Client: The target is cerato-platanin from Boletales: MKFTTVFVALATFSLHAFALNGPVEVTYNTIYDNPDTPLSATACSNGDNGLQTKGFQTLGDLPTFPFVGGIPGLTWNSPYCGSCWQLSYTSGTTTNTVYVTAVDGAWSFNLSQEAMDTLTGGLAVEKGTVTAVATQVDPSVCGM

The starting antibody Fv, numbered sequentially along each chain, is: VH: EVQLVQSGPELKKPGASVKVSCKASGYTFTDGTINWVRQAPGQGLEWMGWIMVGIGKPTYADDFKGRFVFSLDTSVSTAYLQISSLKAEDTAVYYCERGRRFENWGQGTLVTVSS VL: DIQVTQSPSSLSASVGDRVTITCITSTDVIGSRNWYQQKPGKVPKLLISGIFRLQPGVPSRFSGSGSGTDFTLTISSLQPEDVATYYCLQTFAGPATFGQGTKVEIK

In silico complex, binder last:
Amino acid sequence: MKFTTVFVALATFSLHAFALNGPVEVTYNTIYDNPDTPLSATACSNGDNGLQTKGFQTLGDLPTFPFVGGIPGLTWNSPYCGSCWQLSYTSGTTTNTVYVTAVDGAWSFNLSQEAMDTLTGGLAVEKGTVTAVATQVDPSVCGM
Amino acid sequence: EVQLVQSGPELKKPGASVKVSCKASGYTFTDGTINWVRQAPGQGLEWMGWIMVGIGKPTYADDFKGRFVFSLDTSVSTAYLQISSLKAEDTAVYYCERGRRFENWGQGTLVTVSS
Amino acid sequence: DIQVTQSPSSLSASVGDRVTITCITSTDVIGSRNWYQQKPGKVPKLLISGIFRLQPGVPSRFSGSGSGTDFTLTISSLQPEDVATYYCLQTFAGPATFGQGTKVEIK
Repeated sequence: MKFTTVFVALATFSLHAFALNGPVEVTYNTIYDNPDTPLSATACSNGDNGLQTKGFQTLGDLPTFPFVGGIPGLTWNSPYCGSCWQLSYTSGTTTNTVYVTAVDGAWSFNLSQEAMDTLTGGLAVEKGTVTAVATQVDPSVCGM
Repeated sequence: EVQLVQSGPELKKPGASVKVSCKASGYTFTDGTINWVRQAPGQGLEWMGWIMVGIGKPTYADDFKGRFVFSLDTSVSTAYLQISSLKAEDTAVYYCERGRRFENWGQGTLVTVSS
Repeated sequence: DIQVTQSPSSLSASVGDRVTITCITSTDVIGSRNWYQQKPGKVPKLLISGIFRLQPGVPSRFSGSGSGTDFTLTISSLQPEDVATYYCLQTFAGPATFGQGTKVEIK
């Protein structure tokens, strides 16, 4: 009688954020241009992952302000609160790259107008919506 | 109207200390940051660092780690810059500034260090 | 650390001339890129934020442009009241770096 011991290798699952990496829609809202906009009015208010818990009170307190905005799927106390996103927009031969801090939920990457103008070369109002390439990066790149 | 009112000019000898005040009004003092900027005579603007007023957390530029200390008294809406062991090269105008856009400046405080 | 090089260090131009001041950064990642005017004995005044955004009350002859590592301030028609020193600012995630300044004079 032959006994075979089979070791089943358990795959270790690292808790990685599921990325919104790749092509994304970018819009703007001027509420994110206001340095006095309270974080208590955003999905990243209180809770263990909230930005008030980390000592930030308004958007103007954030290191990348006014490069801030909402991202898809972010809800109250999301682990995406304070996440850092590289956005690259290409028009013709010009590529602009910005880093934005996620502070809220939105249906798109919804930025300050200043951040979208910087990304698009001044075309936020004219375009209304653009497609950019998003890549999540380490929060320390946004000073988080 | 946002206003930042700084303390008057200081004349000091090398080795002394100075404390520059910056009194804020026209907004909720704890809801922002205060930057400090140095301008030596005839020279350009130089960012020294900032303090997050809500939690009292300072961040210093590399050249200003050591003798330069940012502090607060929130009961009187005032930020402070303290410079210890003053050197002649510390002679400058020191500005406080509110926010990330550097748009609301104090009037500046001249600190003169001479023997 | 982010390096910022501003040019020219000074310029002299006639009333009505087009003037261009340039800052070049050590990074192509775009953070806040601002322009300031400082007159002697005065505090700096913000003219342009985020490369392009003209501040309220700033005359329309001032404009900004830039991409990649470069950003510029343009005065389309120099006026006597524009005599000042101009500074760029590059910020990113906390640190801020001013350009060395450009002194603008009327010849």

Consultant: All structures and binding outcomes here are predictions from modelled complexes, not measurements.

Client: In the first round, does light A93Y make a tighter or a looser binder than our baseline, the starting design?

Consultant: Far looser, by prediction. Light Ala93, in CDR-L3, rests against target Cys142. With tyrosine there is no reliable model of the complex, so I can only infer that the ring is too bulky for that spot.

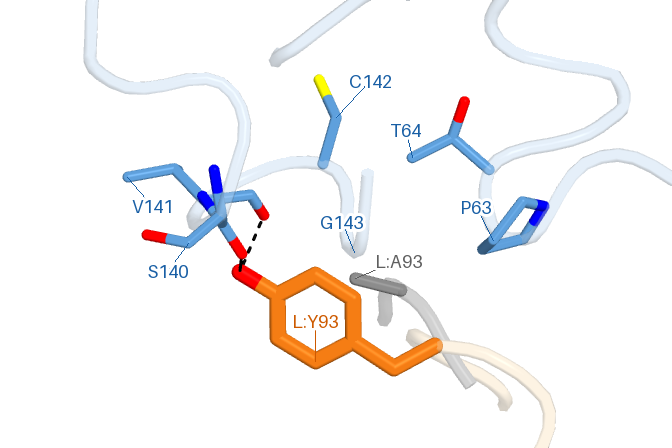
Light A93Y beside target Pro63, Thr64 and Ser140 to Gly143, with the old side chain gray, the new one orange and target residues blue. Each close-up shows one of several predicted models, with close polar atoms joined by dashes; the text follows the consensus of the predictions, so the two can differ.

Client: After heavy I55R, how well does the antibody bind?

Consultant: Better than before, the prediction says. Heavy Ile55, in CDR-H2, lies against target Gly55; arginine keeps that contact and also reaches target Phe56. Its longer, flexible side chain may cover this loop more fully. The mutation joins the baseline.

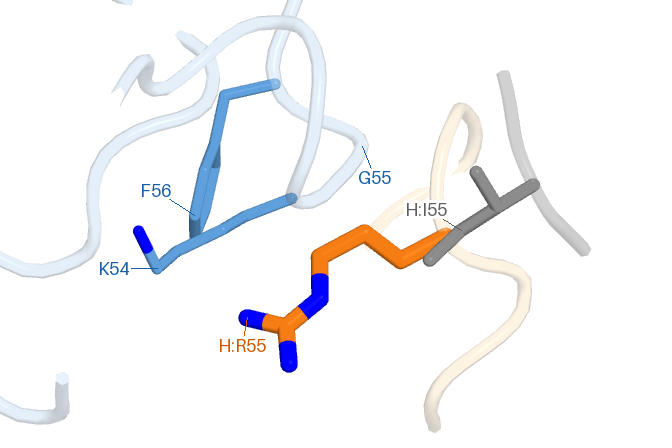
Heavy I55R beside target Lys54, Gly55 and Phe56.

Client: Does light P95I bind less or more avidly than that baseline?

Consultant: More avidly, as modelled. Neither residue at this CDR-L3 position touches the target consistently. However, neighbouring light Gly94 gains a backbone-to-backbone hydrogen bond with target Pro63, while heavy Arg101 loses its bond to the backbone of target Asp33. Removing proline's ring may let the loop settle differently. This mutation is kept too.

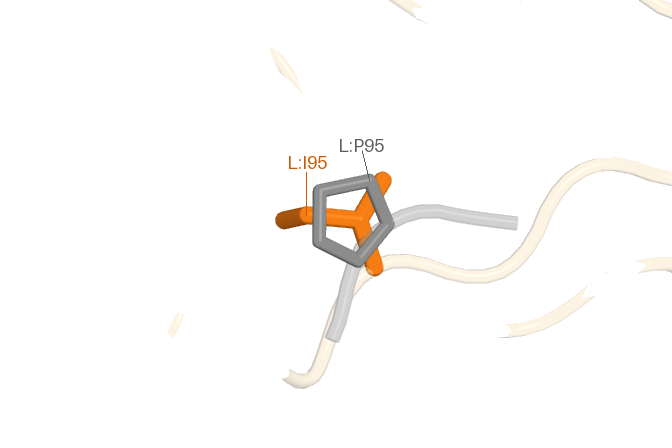
Light P95I, with no target residue near enough to draw.

Client: Is heavy R55H with heavy R98K good or bad news for binding?

Consultant: Neither; predicted affinity is about the same. Like arginine, heavy His55 hydrogen-bonds to the backbone of target Lys54 and lies against target Gly55. In CDR-H3, heavy Lys98 only grazes target Asp36, where arginine forms a salt bridge. Light Arg53 also loses its bridge to target Asp33, but heavy Arg100 and Arg101 gain bonds to the target backbone, perhaps compensating. The baseline stays.

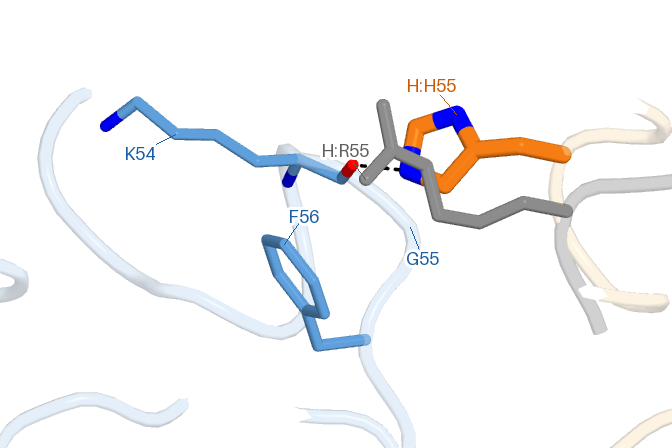
Heavy R55H beside target Lys54, Gly55 and Phe56.

Client: How should heavy G54A with light I30F rank against the baseline?

Consultant: Below it in predicted binding. Heavy Gly54 skims target Gly55, and alanine adds only a faint touch on target Gln57. Light Ile30, in CDR-L1, sits against target Asn96 and Thr118; phenylalanine also presses on target Thr97 and Val98. Broader contact need not mean a better fit, though either mutation could be responsible.

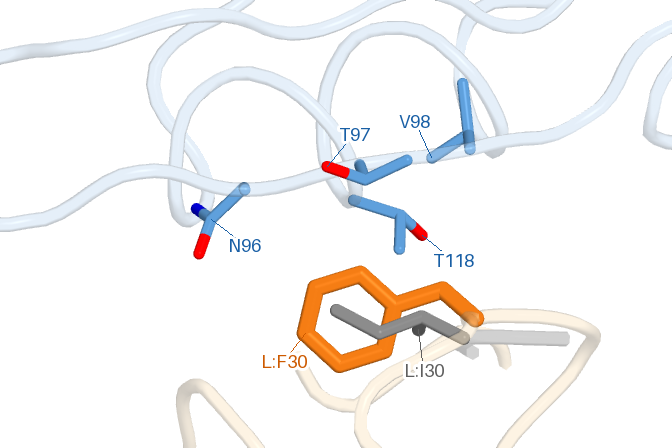
Light I30F beside target Asn96, Thr97, Val98 and Thr118.

Client: Is heavy M52L a tighter or a looser binder?

Consultant: It is computed to be looser. Heavy Met52, in CDR-H2, spans target Phe56 and Asp61, whereas the shorter, branched leucine meets only Phe56. Heavy Asp31 also ends up near target Asp61, where like charges may repel, and light Gly94 loses its bond to target Pro63. The baseline is unchanged.

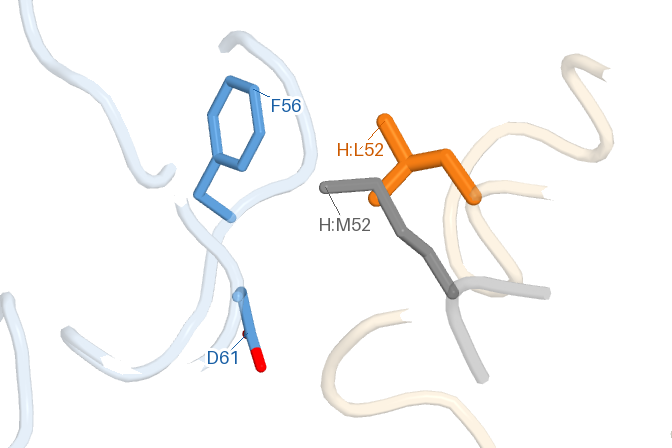
Heavy M52L beside target Phe56 and Asp61.

Client: How well does it bind after heavy D31E and light G50E?

Consultant: Much less well, by prediction. In the baseline, heavy Asp31 of CDR-H1 leans on target Thr58 and hydrogen-bonds to it through its own backbone, while light Gly50 of CDR-L2 brushes target Glu114. The variant has no dependable placement. Adding a carboxylate near that glutamate could cause repulsion, but this round cannot separate the mutations.

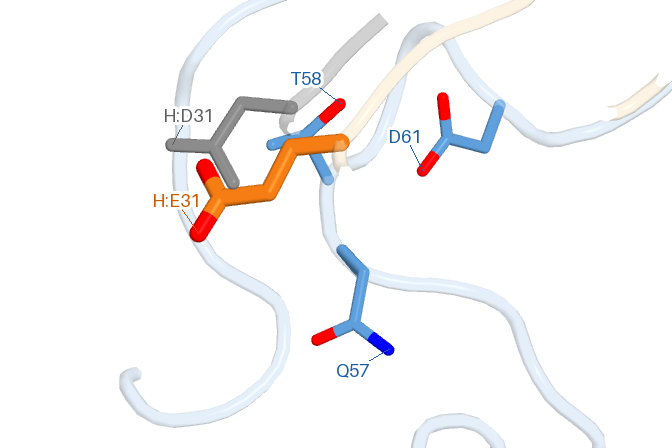
Heavy D31E beside target Gln57, Thr58 and Asp61.

Client: Does heavy R55T bind less or more avidly?

Consultant: Less avidly, in the model. Heavy Arg55 bonds to the backbone of target Lys54 and covers target Gly55; threonine hardly reaches that lysine. Since histidine preserves both contacts and isoleucine also trails arginine, the position seems to reward a hydrogen-bond donor with enough reach.

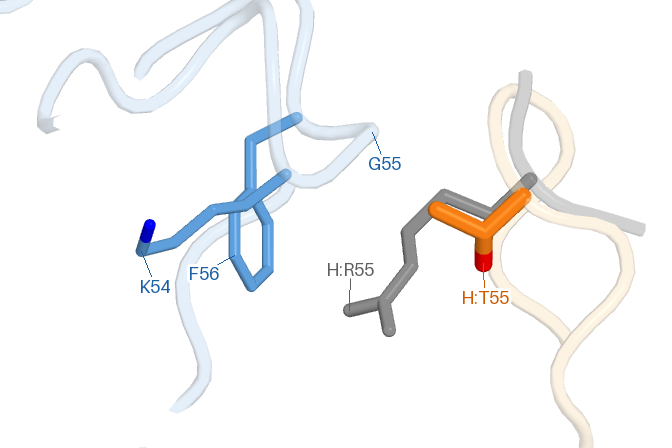
Heavy R55T beside target Lys54, Gly55 and Phe56.

Client: Is light A93D good or bad news?

Consultant: Very bad news for predicted binding. Light Ala93 sits in gentle contact with target Pro63, Thr64 and Val141 to Gly143. Aspartate gains a hydrogen bond to the backbone of target Gly143, but light Ile30 comes off target Asn96. One bond may not repay stripping water from a charge. Together with the tyrosine result, this suggests a site suited to something small and neutral.

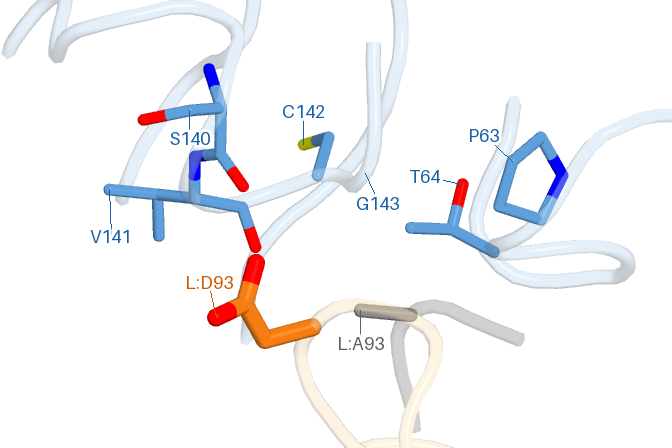
Light A93D beside target Pro63, Thr64 and Ser140 to Gly143.

Client: Where does heavy M52L with light F92L rank?

Consultant: Far above the baseline in predicted binding, and both are carried forward. Heavy Leu52 again keeps target Phe56 and gives up target Asp61. In CDR-L3, light Phe92 rests on target Tyr99, which leucine merely grazes. Meanwhile light Val29 gains contact with target Thr97 and Val98, though light Arg53 loses its bridge to target Asp33.

Because heavy M52L alone fares worse, light F92L appears to drive the gain, at least in this pairing. Removing the ring may let CDR-L1 settle against the target strand.

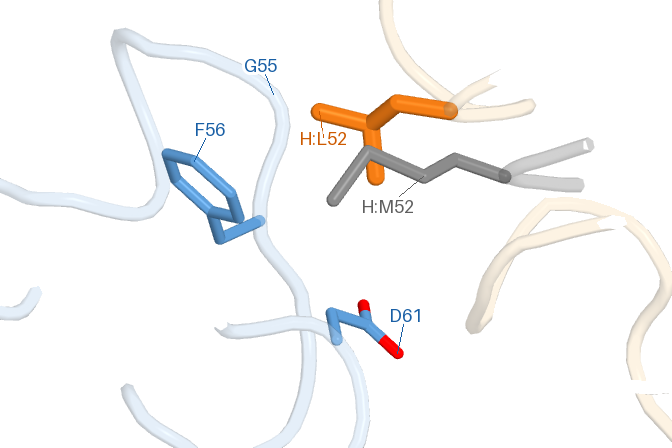
Heavy M52L beside target Gly55, Phe56 and Asp61.

Client: Against this new baseline, is light G31A with light F52S tighter or looser?

Consultant: Far looser, as computed. Light Gly31 just reaches target Phe67 and Thr118, and light Phe52, in CDR-L2, lies over target Gly121 and Gly122. The variant yields no trustworthy structure. An added methyl might crowd the first site, or serine might leave the second uncovered.

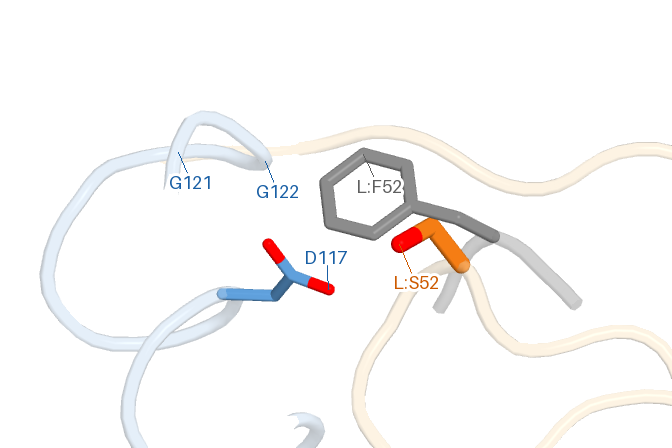
Light F52S beside target Asp117, Gly121 and Gly122.

Client: After light I30V, how well does it bind?

Consultant: It is expected to bind much less well. Valine keeps isoleucine's backbone bond with target Thr97 and its contact with target Thr118, but loses target Asn96. Light Val29 also leaves target Val98, and heavy Asp31 and Arg55 lose packing. One missing carbon may shift the whole interface, and new polar contacts with target Glu114 and Asp33 apparently cannot compensate.

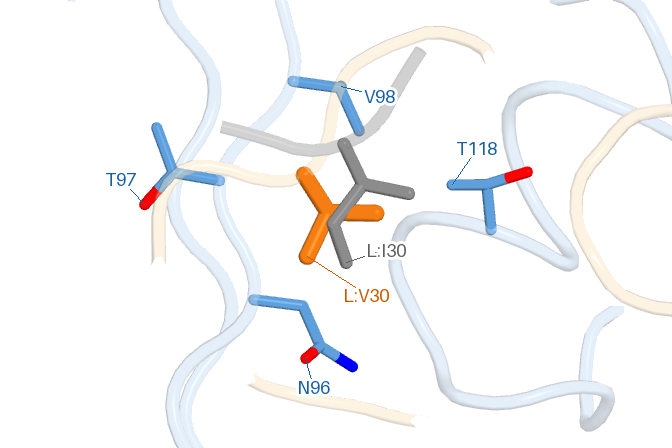
Light I30V beside target Asn96, Thr97, Val98 and Thr118.

Client: Does light F52I bind less or more avidly?

Consultant: Less avidly, by prediction. Phenylalanine covers target Gly121 and Gly122, whereas isoleucine finds no lasting contact. Glycines leave their backbone exposed, and a flat ring probably fits that surface better than a branched side chain does.

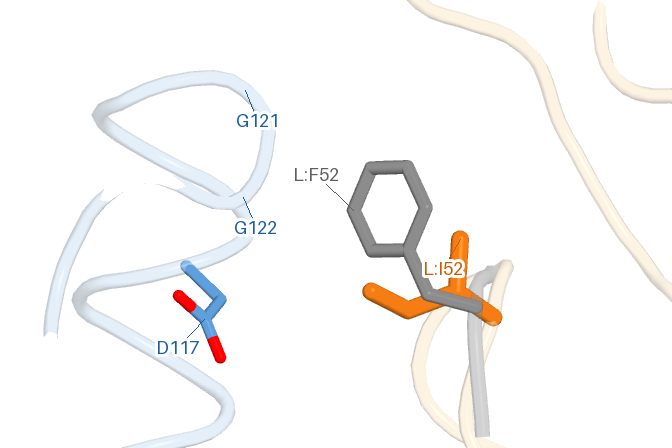
Light F52I beside target Asp117, Gly121 and Gly122.

Client: Is heavy L52F with light I30L good or bad news?

Consultant: Very bad news for modelled affinity. Heavy Phe52 keeps target Phe56 and adds target Asp61, and light Leu30 retains isoleucine's partners. Those contacts don't explain the drop. Elsewhere, heavy Asp31 and Arg55 lose packing against target Thr58 and Lys54 respectively, hinting at a shifted fit that I cannot assign to either mutation.

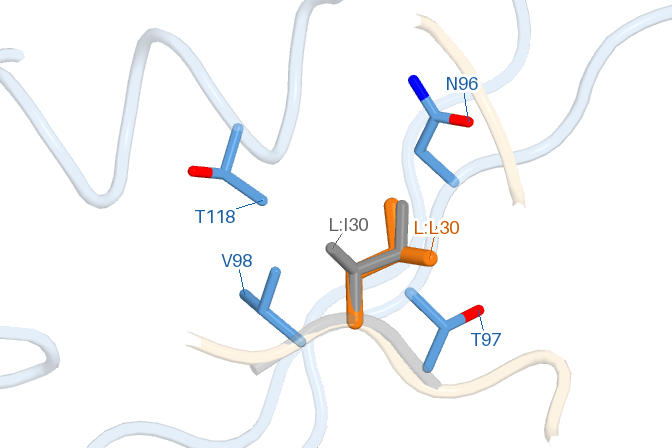
Light I30L beside target Asn96, Thr97, Val98 and Thr118.

Client: How does heavy R100L rank against the baseline?

Consultant: Far below it in predicted binding. Heavy Arg100, in CDR-H3, forms salt bridges with target Asp36 and Asp61, hydrogen-bonds to target Thr58 and the Gly60 backbone, and lies against target Pro35 and Gly60. Leucine's side chain offers neither charge nor hydrogen bonds, which plausibly explains why no convincing complex emerges.

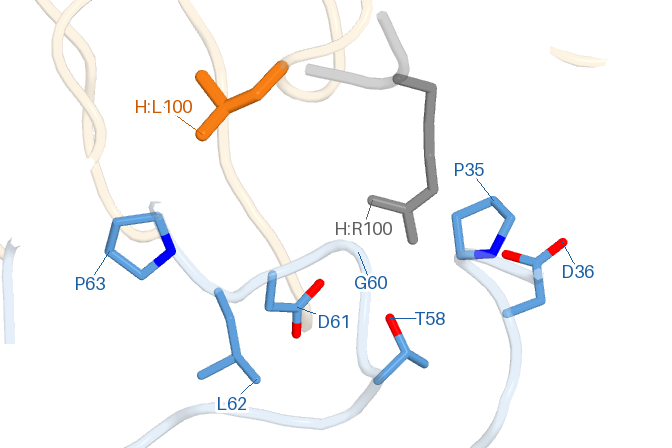
Heavy R100L laid onto the earlier design's pose, near target Pro35, Asp36, Thr58, Gly60 and Asp61.

Client: Is light L92V tighter or looser?

Consultant: Much looser, the prediction says. Valine makes fuller contact with target Tyr99 than leucine does, yet heavy Asp31 and Arg55 lose packing, and heavy Gly32 loses its backbone bond to target Asp61. Phenylalanine also engages that tyrosine and seems to trail leucine, so closer contact here may compromise the fit elsewhere.

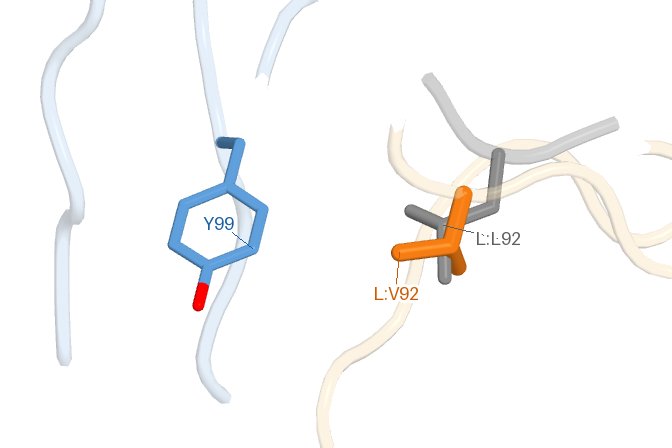
Light L92V beside target Tyr99.

Client: Which design is best overall?

Consultant: The one with heavy M52L and I55R plus light F92L and P95I. It has a confidently modelled interface and is predicted to bind far better than the start: VH: EVQLVQSGPELKKPGASVKVSCKASGYTFTDGTINWVRQAPGQGLEWMGWILVGRGKPTYADDFKGRFVFSLDTSVSTAYLQISSLKAEDTAVYYCERGRRFENWGQGTLVTVSS VL: DIQVTQSPSSLSASVGDRVTITCITSTDVIGSRNWYQQKPGKVPKLLISGIFRLQPGVPSRFSGSGSGTDFTLTISSLQPEDVATYYCLQTLAGIATFGQGTKVEIK

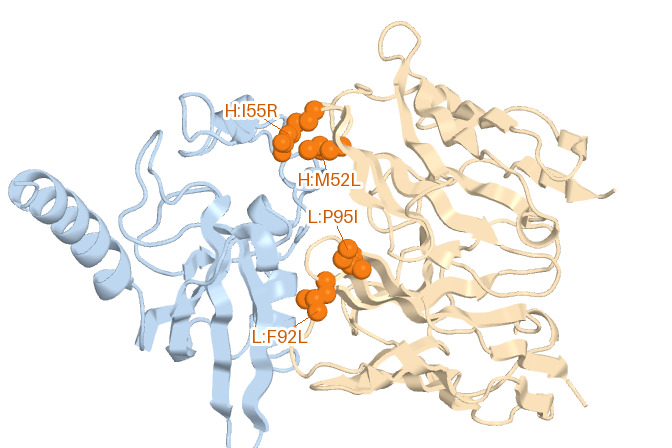
The final complex, with the target pale blue, the binder pale orange and side chains that differ from the start as orange spheres.

Client: What does this target want from a binder?

Consultant: On the heavy chain, the predictions favor Arg100 to pair with target Asp36 and Asp61, and a far-reaching donor such as Arg55 for the target Lys54 backbone. Heavy Leu52 serves against target Phe56 when paired with light Leu92.

On the light chain, they favor Val29 and Ile30 along the target strand from Asn96 to Tyr99, aromatic Phe52 over target Gly121 and Gly122, and small Ala93 beside target Cys142. Light Leu92 and Ile95 seem to help indirectly, by positioning other residues.

They argue against bulk or negative charge at light 93, valine at light 30 or 92, and losing the light Phe52 ring or the heavy Arg100 charge. An extra local contact is worth little if the rest of the interface loosens.